A nanobody against the ribonuclease VapC

The starting design was a nanobody modelled with all three of its binding loops against a largely helical face of the bacterial ribonuclease VapC.

Target: MTLVDTSVWLDHLRHRNGALVDLLGDDQVACHSFVVGELACGHLRNRREILSLLAALPQADVVEHDEALAFLATHGLPGMGLGWIDVHVLASAVLAGTTLWTLDGSLRRAAQRLRVAY

Starting nanobody: QVQLVESGGGVVQPGRSLRLSCAASGFTPYLSLMGWYRQAPGKQRELVASINDFFSKINYADSVKGRFTISRDNSKNTMYLQMNSLKPEDTAVYYCAKLALPYDPDGEDYWGQGTQVTVSS

Predicted starting complex, target first:
């Protein structure tokens, strides 16, 4: 099971990512509601269809705000260039024991450090 | 405008094969849930096979598994149903469909006009 970040979804919607297609076919893709929210803030072609398809995927558990703050501190993540959504996505992946797939350099380094990188 | 046009139906003997085609237009095929349904006289319309390219998923009704194959040619925007080892029980009007996605409350189903398949000795 792999939690897929906004950067990978955007890449897939522009250039059809073959590795993501394989994971989707194997039922190995999870979706985070904050990632859906981040995509929804952008200009999406076929917005209704894309948001509906993403909602049909297994949804990752969202950690509470104070849990995300504690996660950030416990794992020494301040100063790594992570945004708040990045922290939430990373925390959800670690909590669920899933891998995290991202094309963002900072988030990938944090995922590697926590041994959840795809 | 969504348009679905079926072709390839006919009368055949048991054990023979037919291939149905559905020419589709007016939507993005990759993001669509499409399928074949059939309706025999006096029965409710039932799913035969469906395909969703976004999820890389194909589903078949138990009654047709191993005999029927759904496929899509995106370059021609055409969906196919290969029907092998046909039985009299396969006799029905076959419909191509574009189905509303599960989490789209404003989504609509679109149906073709249907093509008759008759399997008789």
């Amino acid at each position: 099971m792999t939690l897929v970040d906004t950067s990978v979804w955007l890449d897939h919607l522009r250039h059809r990512n073959g590795a993501l297609v394989d994971l989707l076919g194997d039922d190995q893709v999870a979706c985070h509601s904050f990632v859906v929210g981040e995509l929804a803030c952008g200009h999406l072609r076929n917005r209704r269809e894309i948001l509906s398809l993403l909602a049909a995927l297994p949804q990752a558990d969202v950690v509470e705000h104070d849990e995300a703050l504690a996660f950030l501190a416990t794992h020494g993540l301040p100063g790594m260039g992570l945004g708040w959504i990045d922290v939430h996505v990373l925390a959800s992946a670690v909590l669920a024991g899933t891998t995290l797939w991202t094309l963002d350099g900072s988030l990938r380094r944090a995922a590697q450090r926590l041994r959840v990188a795809y | 405008q969504v348009q679905l046009v079926e072709s390839g139906g006919g009368v055949v003997q048991p054990g023979r094969s037919l291939r149905l085609s559905c020419a589709a237009s007016g939507f993005t095929p990759y993001l669509s849930l499409m399928g074949w349904y059939r309706q025999a006289p006096g029965k409710q319309r039932e799913l035969v096979a469906s395909i969703n390219d976004f999820f890389s998923k194909i589903n078949y009704a138990d009654s047709v598994k191993g005999r029927f194959t759904i496929s899509r040619d995106n370059s021609k925007n055409t969906m196919y149903l290969q029907m092998n080892s046909l039985k009299p029980e396969d006799t029905a009007v076959y419909y191509c469909a574009k189905l509303a996605l599960p989490y789209d409350p404003d989504g609509e189903d679109y149906w073709g006009q249907g093509t008759q398949v008759t399997v008789s000795s």

All structures and binding outcomes described here were computed, and none was measured experimentally. Residues are numbered sequentially along each chain, without an antibody numbering scheme.

The nanobody's Leu31 (CDR1), Phe54 and Phe55 (CDR2) and Leu101 (CDR3) gathered around target Leu53, and its Tyr103 lay against target Ala55 and Ala56. Polar contacts accompanied this cluster: binder Tyr30 hydrogen-bonded to target His12, while binder Lys57 and Asp104 formed salt bridges with target Asp27 and Arg48, respectively. Each step mutated the current lead, the best nanobody up to that point.

Step 1 put arginine in place of Leu101, and computed binding went down sharply. The leucine had rested on target Glu49, Ser52 and Leu53, whereas the variant could not be placed reliably. A long, charged side chain probably suited this spot poorly, despite the nearby glutamate.

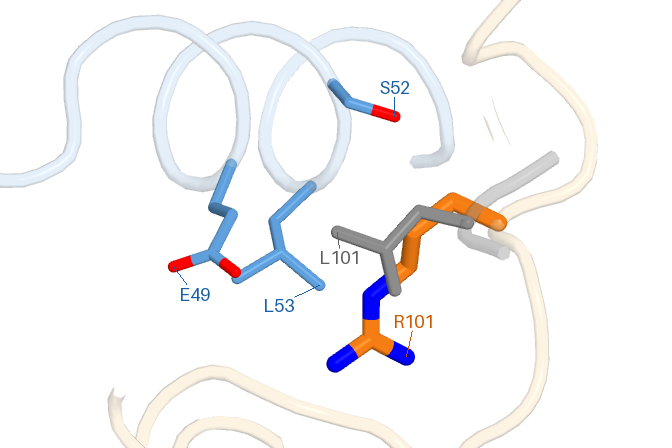
Arginine (orange, the new side chain) in place of Leu101 (gray, the old), with target Glu49, Ser52 and Leu53 in blue. Only one of the repeated predictions is pictured each time, with dashes for its possible hydrogen bonds; only those that persist from model to model count as bonds in the text.

Step 2, asparagine in place of Phe54, ranked lower. The ring had lain against target Trp9 and Leu53, and without it the pose became uncertain. A small polar amide was presumably a poor partner for those nonpolar side chains.

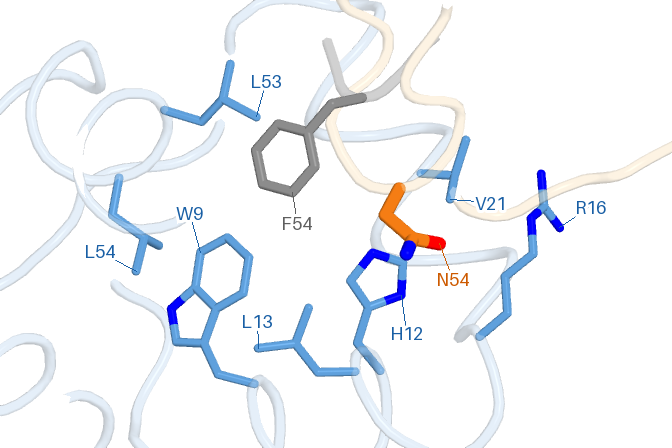
Asparagine in place of Phe54, with target residues including Trp9 and Leu53.

With methionine in place of Leu101 in step 3, the modelled interaction got weaker. No dependable pose emerged. Since methionine is also nonpolar, leucine's branched shape may have mattered to the fit against the target helix.

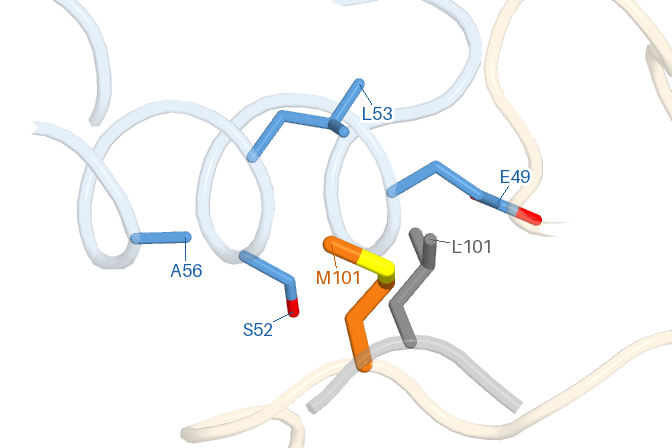
Methionine in place of Leu101, beside target Glu49, Ser52, Leu53 and Ala56.

Step 4 put glutamate in place of Asp106, and this variant scored above the start, becoming the current lead. Both residues only grazed target Arg48, so the contacts did not explain the gain. Glutamate's extra methylene may have helped its charge approach the arginine.

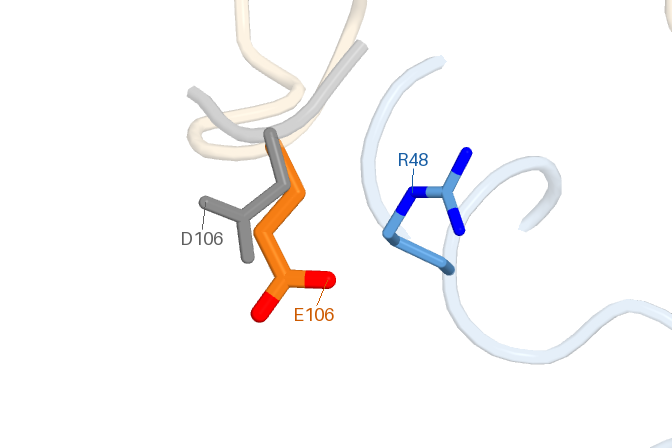
Glutamate in place of Asp106, near target Arg48.

In step 5, with phenylalanine in place of Leu31, computed binding went up greatly, and the mutation was kept. The ring retained leucine's contacts with target Asn46, Glu49, Ile50 and Leu53 and also reached Leu13, suggesting that it filled a hydrophobic recess more completely. Elsewhere, binder Glu106 gained a salt bridge and a backbone hydrogen bond with target Arg48.

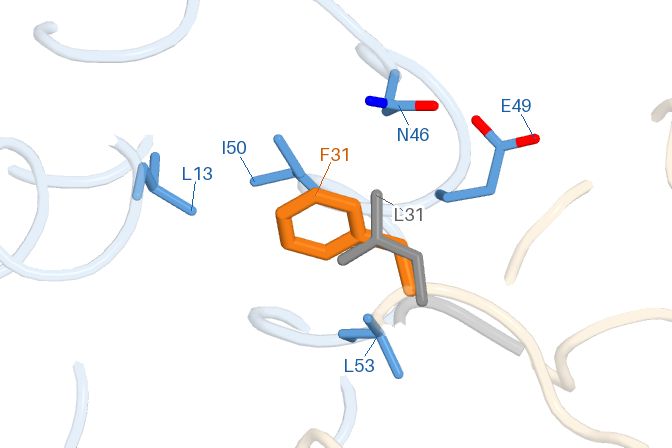
Phenylalanine in place of Leu31, among target Leu13, Asn46, Glu49, Ile50 and Leu53.

Step 6, tyrosine in place of Phe31, ranked about level with the current lead, which stayed unchanged. Tyrosine touched the same target residues, although binder Glu106 lost its backbone hydrogen bond to target Arg48. The added hydroxyl appeared to be tolerated without benefit.

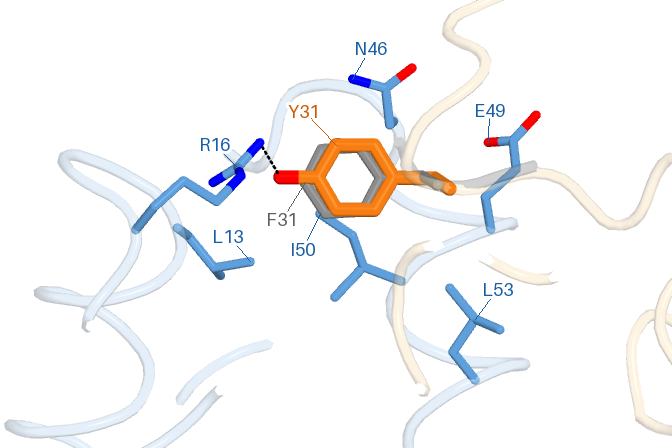
Tyrosine in place of Phe31, with target residues including Leu13, Arg16 and Ile50.

Asparagine in place of Phe31, in step 7, was strongly disfavored by the calculation. The variant's position on the target was left unresolved. Asparagine was probably too short and polar to cover target Leu13, Ile50 and Leu53 as the ring had.

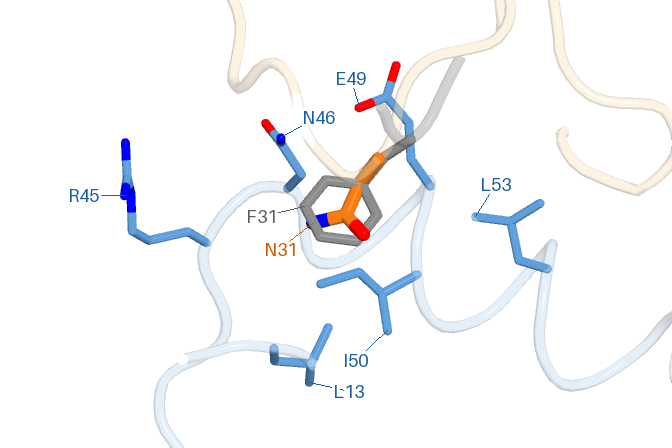
Asparagine in place of Phe31, with target residues including Leu13, Ile50 and Leu53.

Step 8 combined asparagine in place of Phe31, isoleucine in place of Phe54 and tryptophan in place of Asp104, and scored far below the current lead. The mutations removed two rings from around target Leu53 and a charge paired with target Arg48, leaving no trustworthy pose. Asn31 had been very costly alone, so the effects of the others remained unknown.

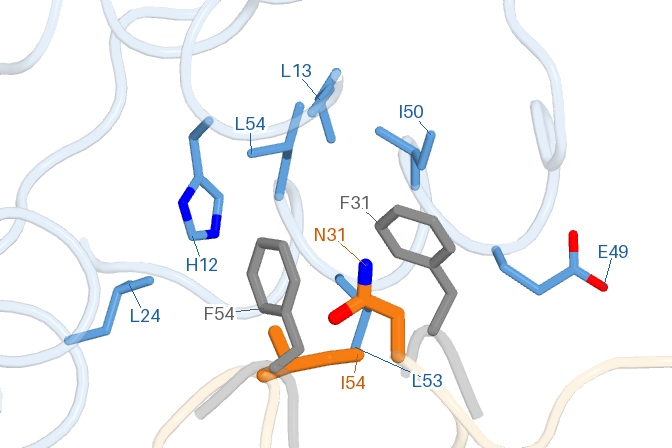
Asparagine in place of Phe31 and isoleucine in place of Phe54, overlaid on the earlier pose near target Leu13, Ile50 and Leu53.

Step 9 introduced glycine in place of Phe54, isoleucine in place of Phe55 and asparagine in place of Asp104, and the modelled interaction got much weaker. In the current lead, Phe55 lay against target Leu24, Leu53, Ala56 and Leu57, but the variant's contacts could not be established. Lost aromatic surface and lost charge were both plausible causes.

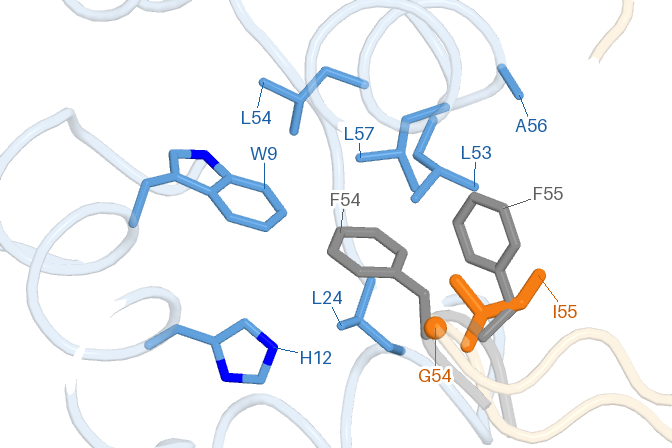
Glycine in place of Phe54 and isoleucine in place of Phe55, overlaid on the earlier pose near target Trp9, Leu24, Leu53 and Leu57.

Step 10, leucine in place of Phe54, ranked far lower. The pose was uncertain even though the side chain remained hydrophobic. Together with the asparagine result, this suggested that target Trp9 and Leu53 were better matched by a broad, flat ring.

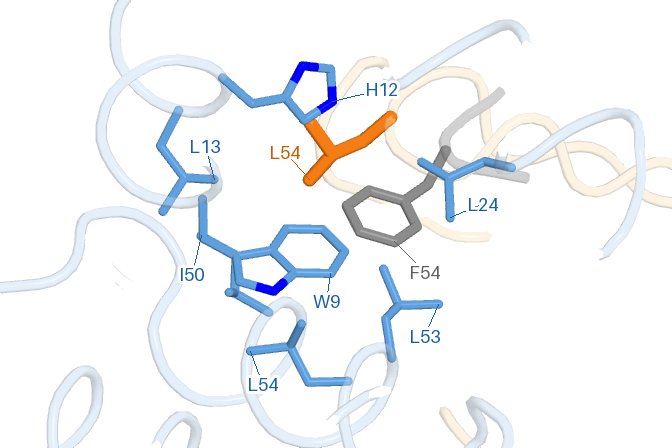
Leucine in place of Phe54, with target residues including Trp9, Leu53 and Leu54.

In step 11, with aspartate in place of Lys57, asparagine in place of Tyr103 and serine in place of Asp104, computed binding fell steeply. The lysine had bonded to target Asp27 and the Gly25 backbone, the tyrosine had covered target Ser52, Ala55 and Ala56, and Asp104 had paired with target Arg48. Repulsion from Asp27 may have contributed, but with simultaneous mutations and no reliable structure, no cause could be singled out.

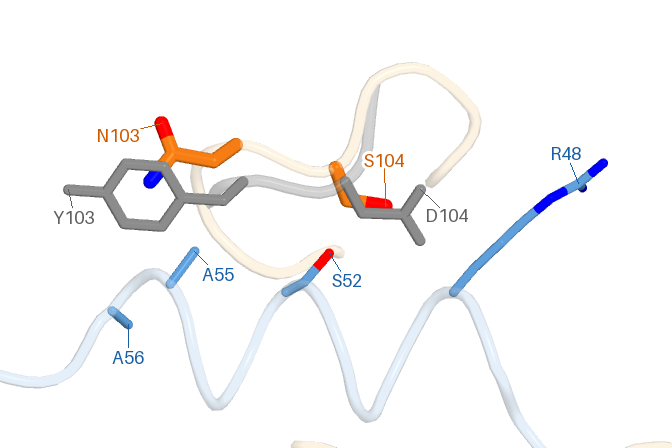
Asparagine in place of Tyr103 and serine in place of Asp104, near target Arg48, Ser52, Ala55 and Ala56.

Step 12 put tryptophan in place of Phe31 and scored far below the current lead. Tryptophan reached the same target residues, but binder Phe55 lost contact with target Leu24, and binder Glu106 lost its salt bridge to target Arg48. The larger ring may have fitted only by disturbing other parts of the interface.

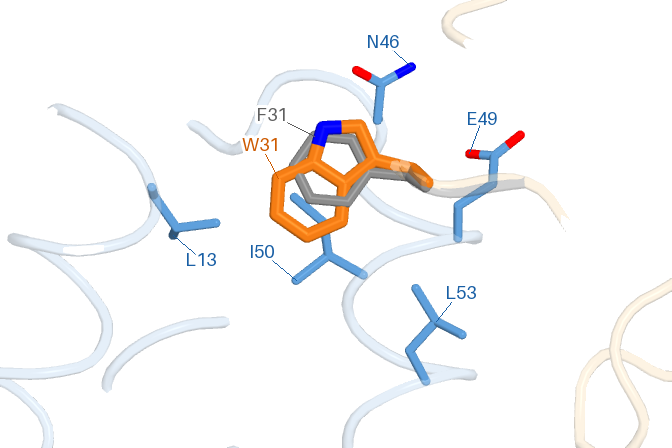
Tryptophan in place of Phe31, among target Leu13, Asn46, Glu49, Ile50 and Leu53.

Leucine in place of Asn52, in step 13, left computed binding essentially unchanged and was not kept. The leucine settled against target Leu53, which asparagine had only brushed, but that closer contact alone brought no clear advantage.

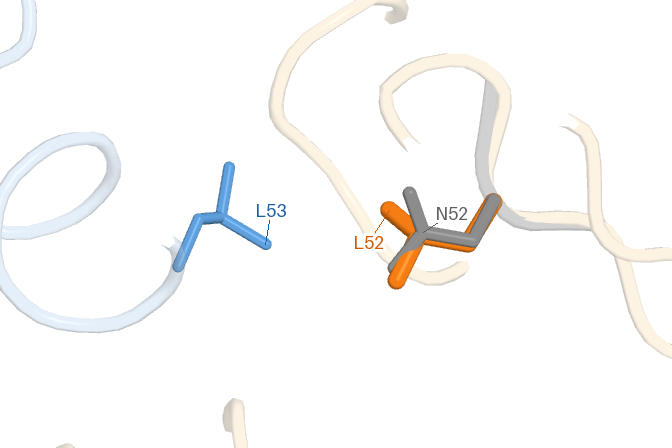
Leucine in place of Asn52, next to target Leu53.

Step 14 combined aspartate in place of Thr28, leucine in place of Phe31 and leucine in place of Phe55, and was disfavored by the calculation. Position 28 lost its hydrogen bond to target Asn46, position 31 no longer reached target Leu13, and position 55 gave up target Leu24 and Ala56. Binder Lys57 and Glu106 also lost hydrogen bonds. New contacts, including binder Phe54 with target Leu54 and binder Ser56 with target Leu24, apparently did not compensate.

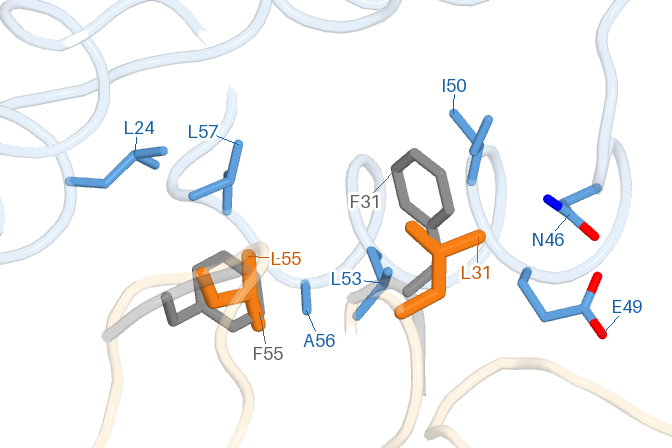
Leucines in place of Phe31 and Phe55, with target residues including Leu24, Ile50, Leu53 and Leu57.

Step 15, with valine in place of Phe31, glycine in place of Lys57 and tyrosine in place of Glu106, ranked much lower. No convincing pose was found. The ring that reached target Leu13 was gone, as were charges paired with target Asp27 and Arg48, and any of these losses could have contributed.

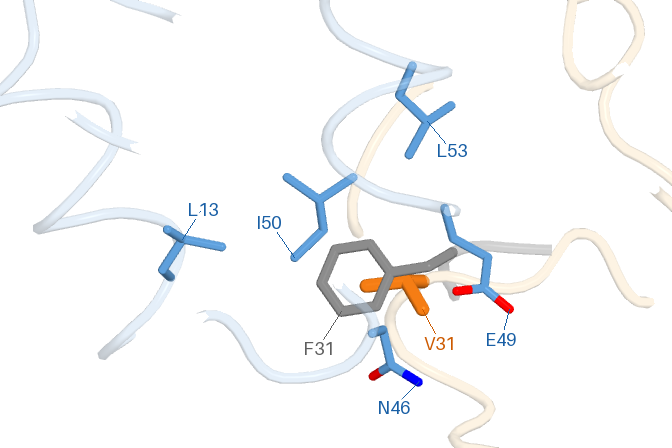
Valine in place of Phe31, among target Leu13, Asn46, Glu49, Ile50 and Leu53.

Step 16 introduced aspartate in place of Thr28, leucine in place of Met34 and leucine in place of Asn52; the modelled interaction got stronger, and all three were kept. Leu52 pressed against target Leu53, Asp28 only skimmed target Asn46 where threonine had made a hydrogen bond, and position 34 had no consistent target contact before or after. Since Leu52 alone had been neutral, the contacts left this gain unexplained.

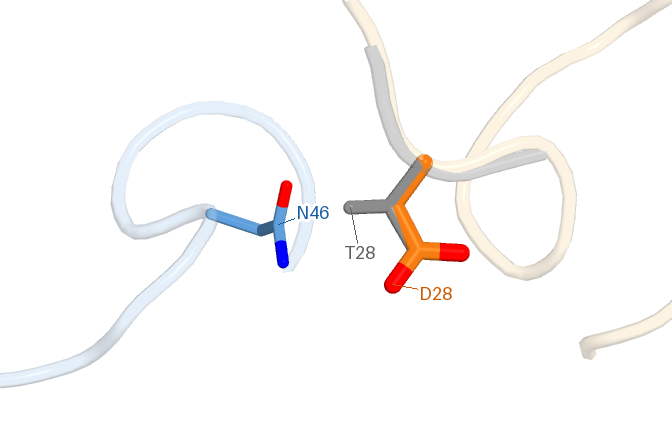
Aspartate in place of Thr28, near target Asn46.

This variant was the best overall. It carried Asp28, Phe31, Leu34, Leu52 and Glu106, ranked far higher than the start, and had a confidently predicted interface.

Final nanobody: QVQLVESGGGVVQPGRSLRLSCAASGFDPYFSLLGWYRQAPGKQRELVASILDFFSKINYADSVKGRFTISRDNSKNTMYLQMNSLKPEDTAVYYCAKLALPYDPEGEDYWGQGTQVTVSS

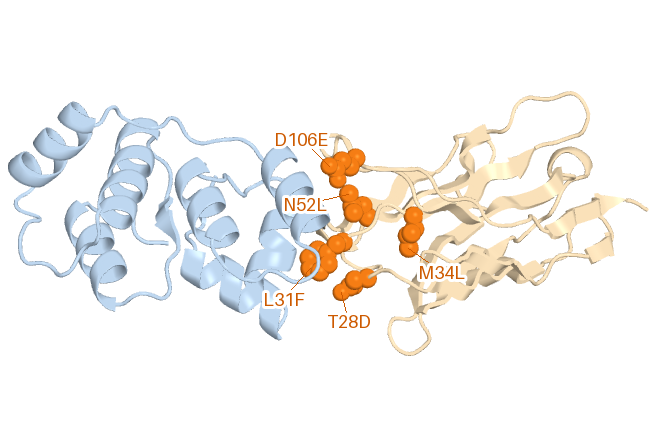
The final complex, with the target pale blue, the nanobody pale orange and the side chains that differ from the start as orange spheres.

Overall, the predictions favored a binder that surrounded target Leu53 with closely fitting nonpolar side chains. Binder position 31 did best with a single aromatic ring, phenylalanine or tyrosine, reaching target Leu13; leucine, asparagine and the bulkier tryptophan all ranked far lower. Position 54 favored phenylalanine over leucine or asparagine, and position 101 favored leucine over methionine and especially arginine. Binder Phe55 and Tyr103 extended the packing, although they were only ever mutated in combinations.

Around this core, the favored designs kept Tyr30 against target His12 and acidic residues near target Arg48, with aspartate at 104 and glutamate preferred to aspartate at 106. Binder Asp28, Leu34 and Leu52 were favored as a set. The calculations argued against shrinking the core rings, overfilling position 31 or setting polar or charged side chains against the hydrophobic patch, and every combination that removed the charge of binder Lys57 or Asp104 also ranked far lower.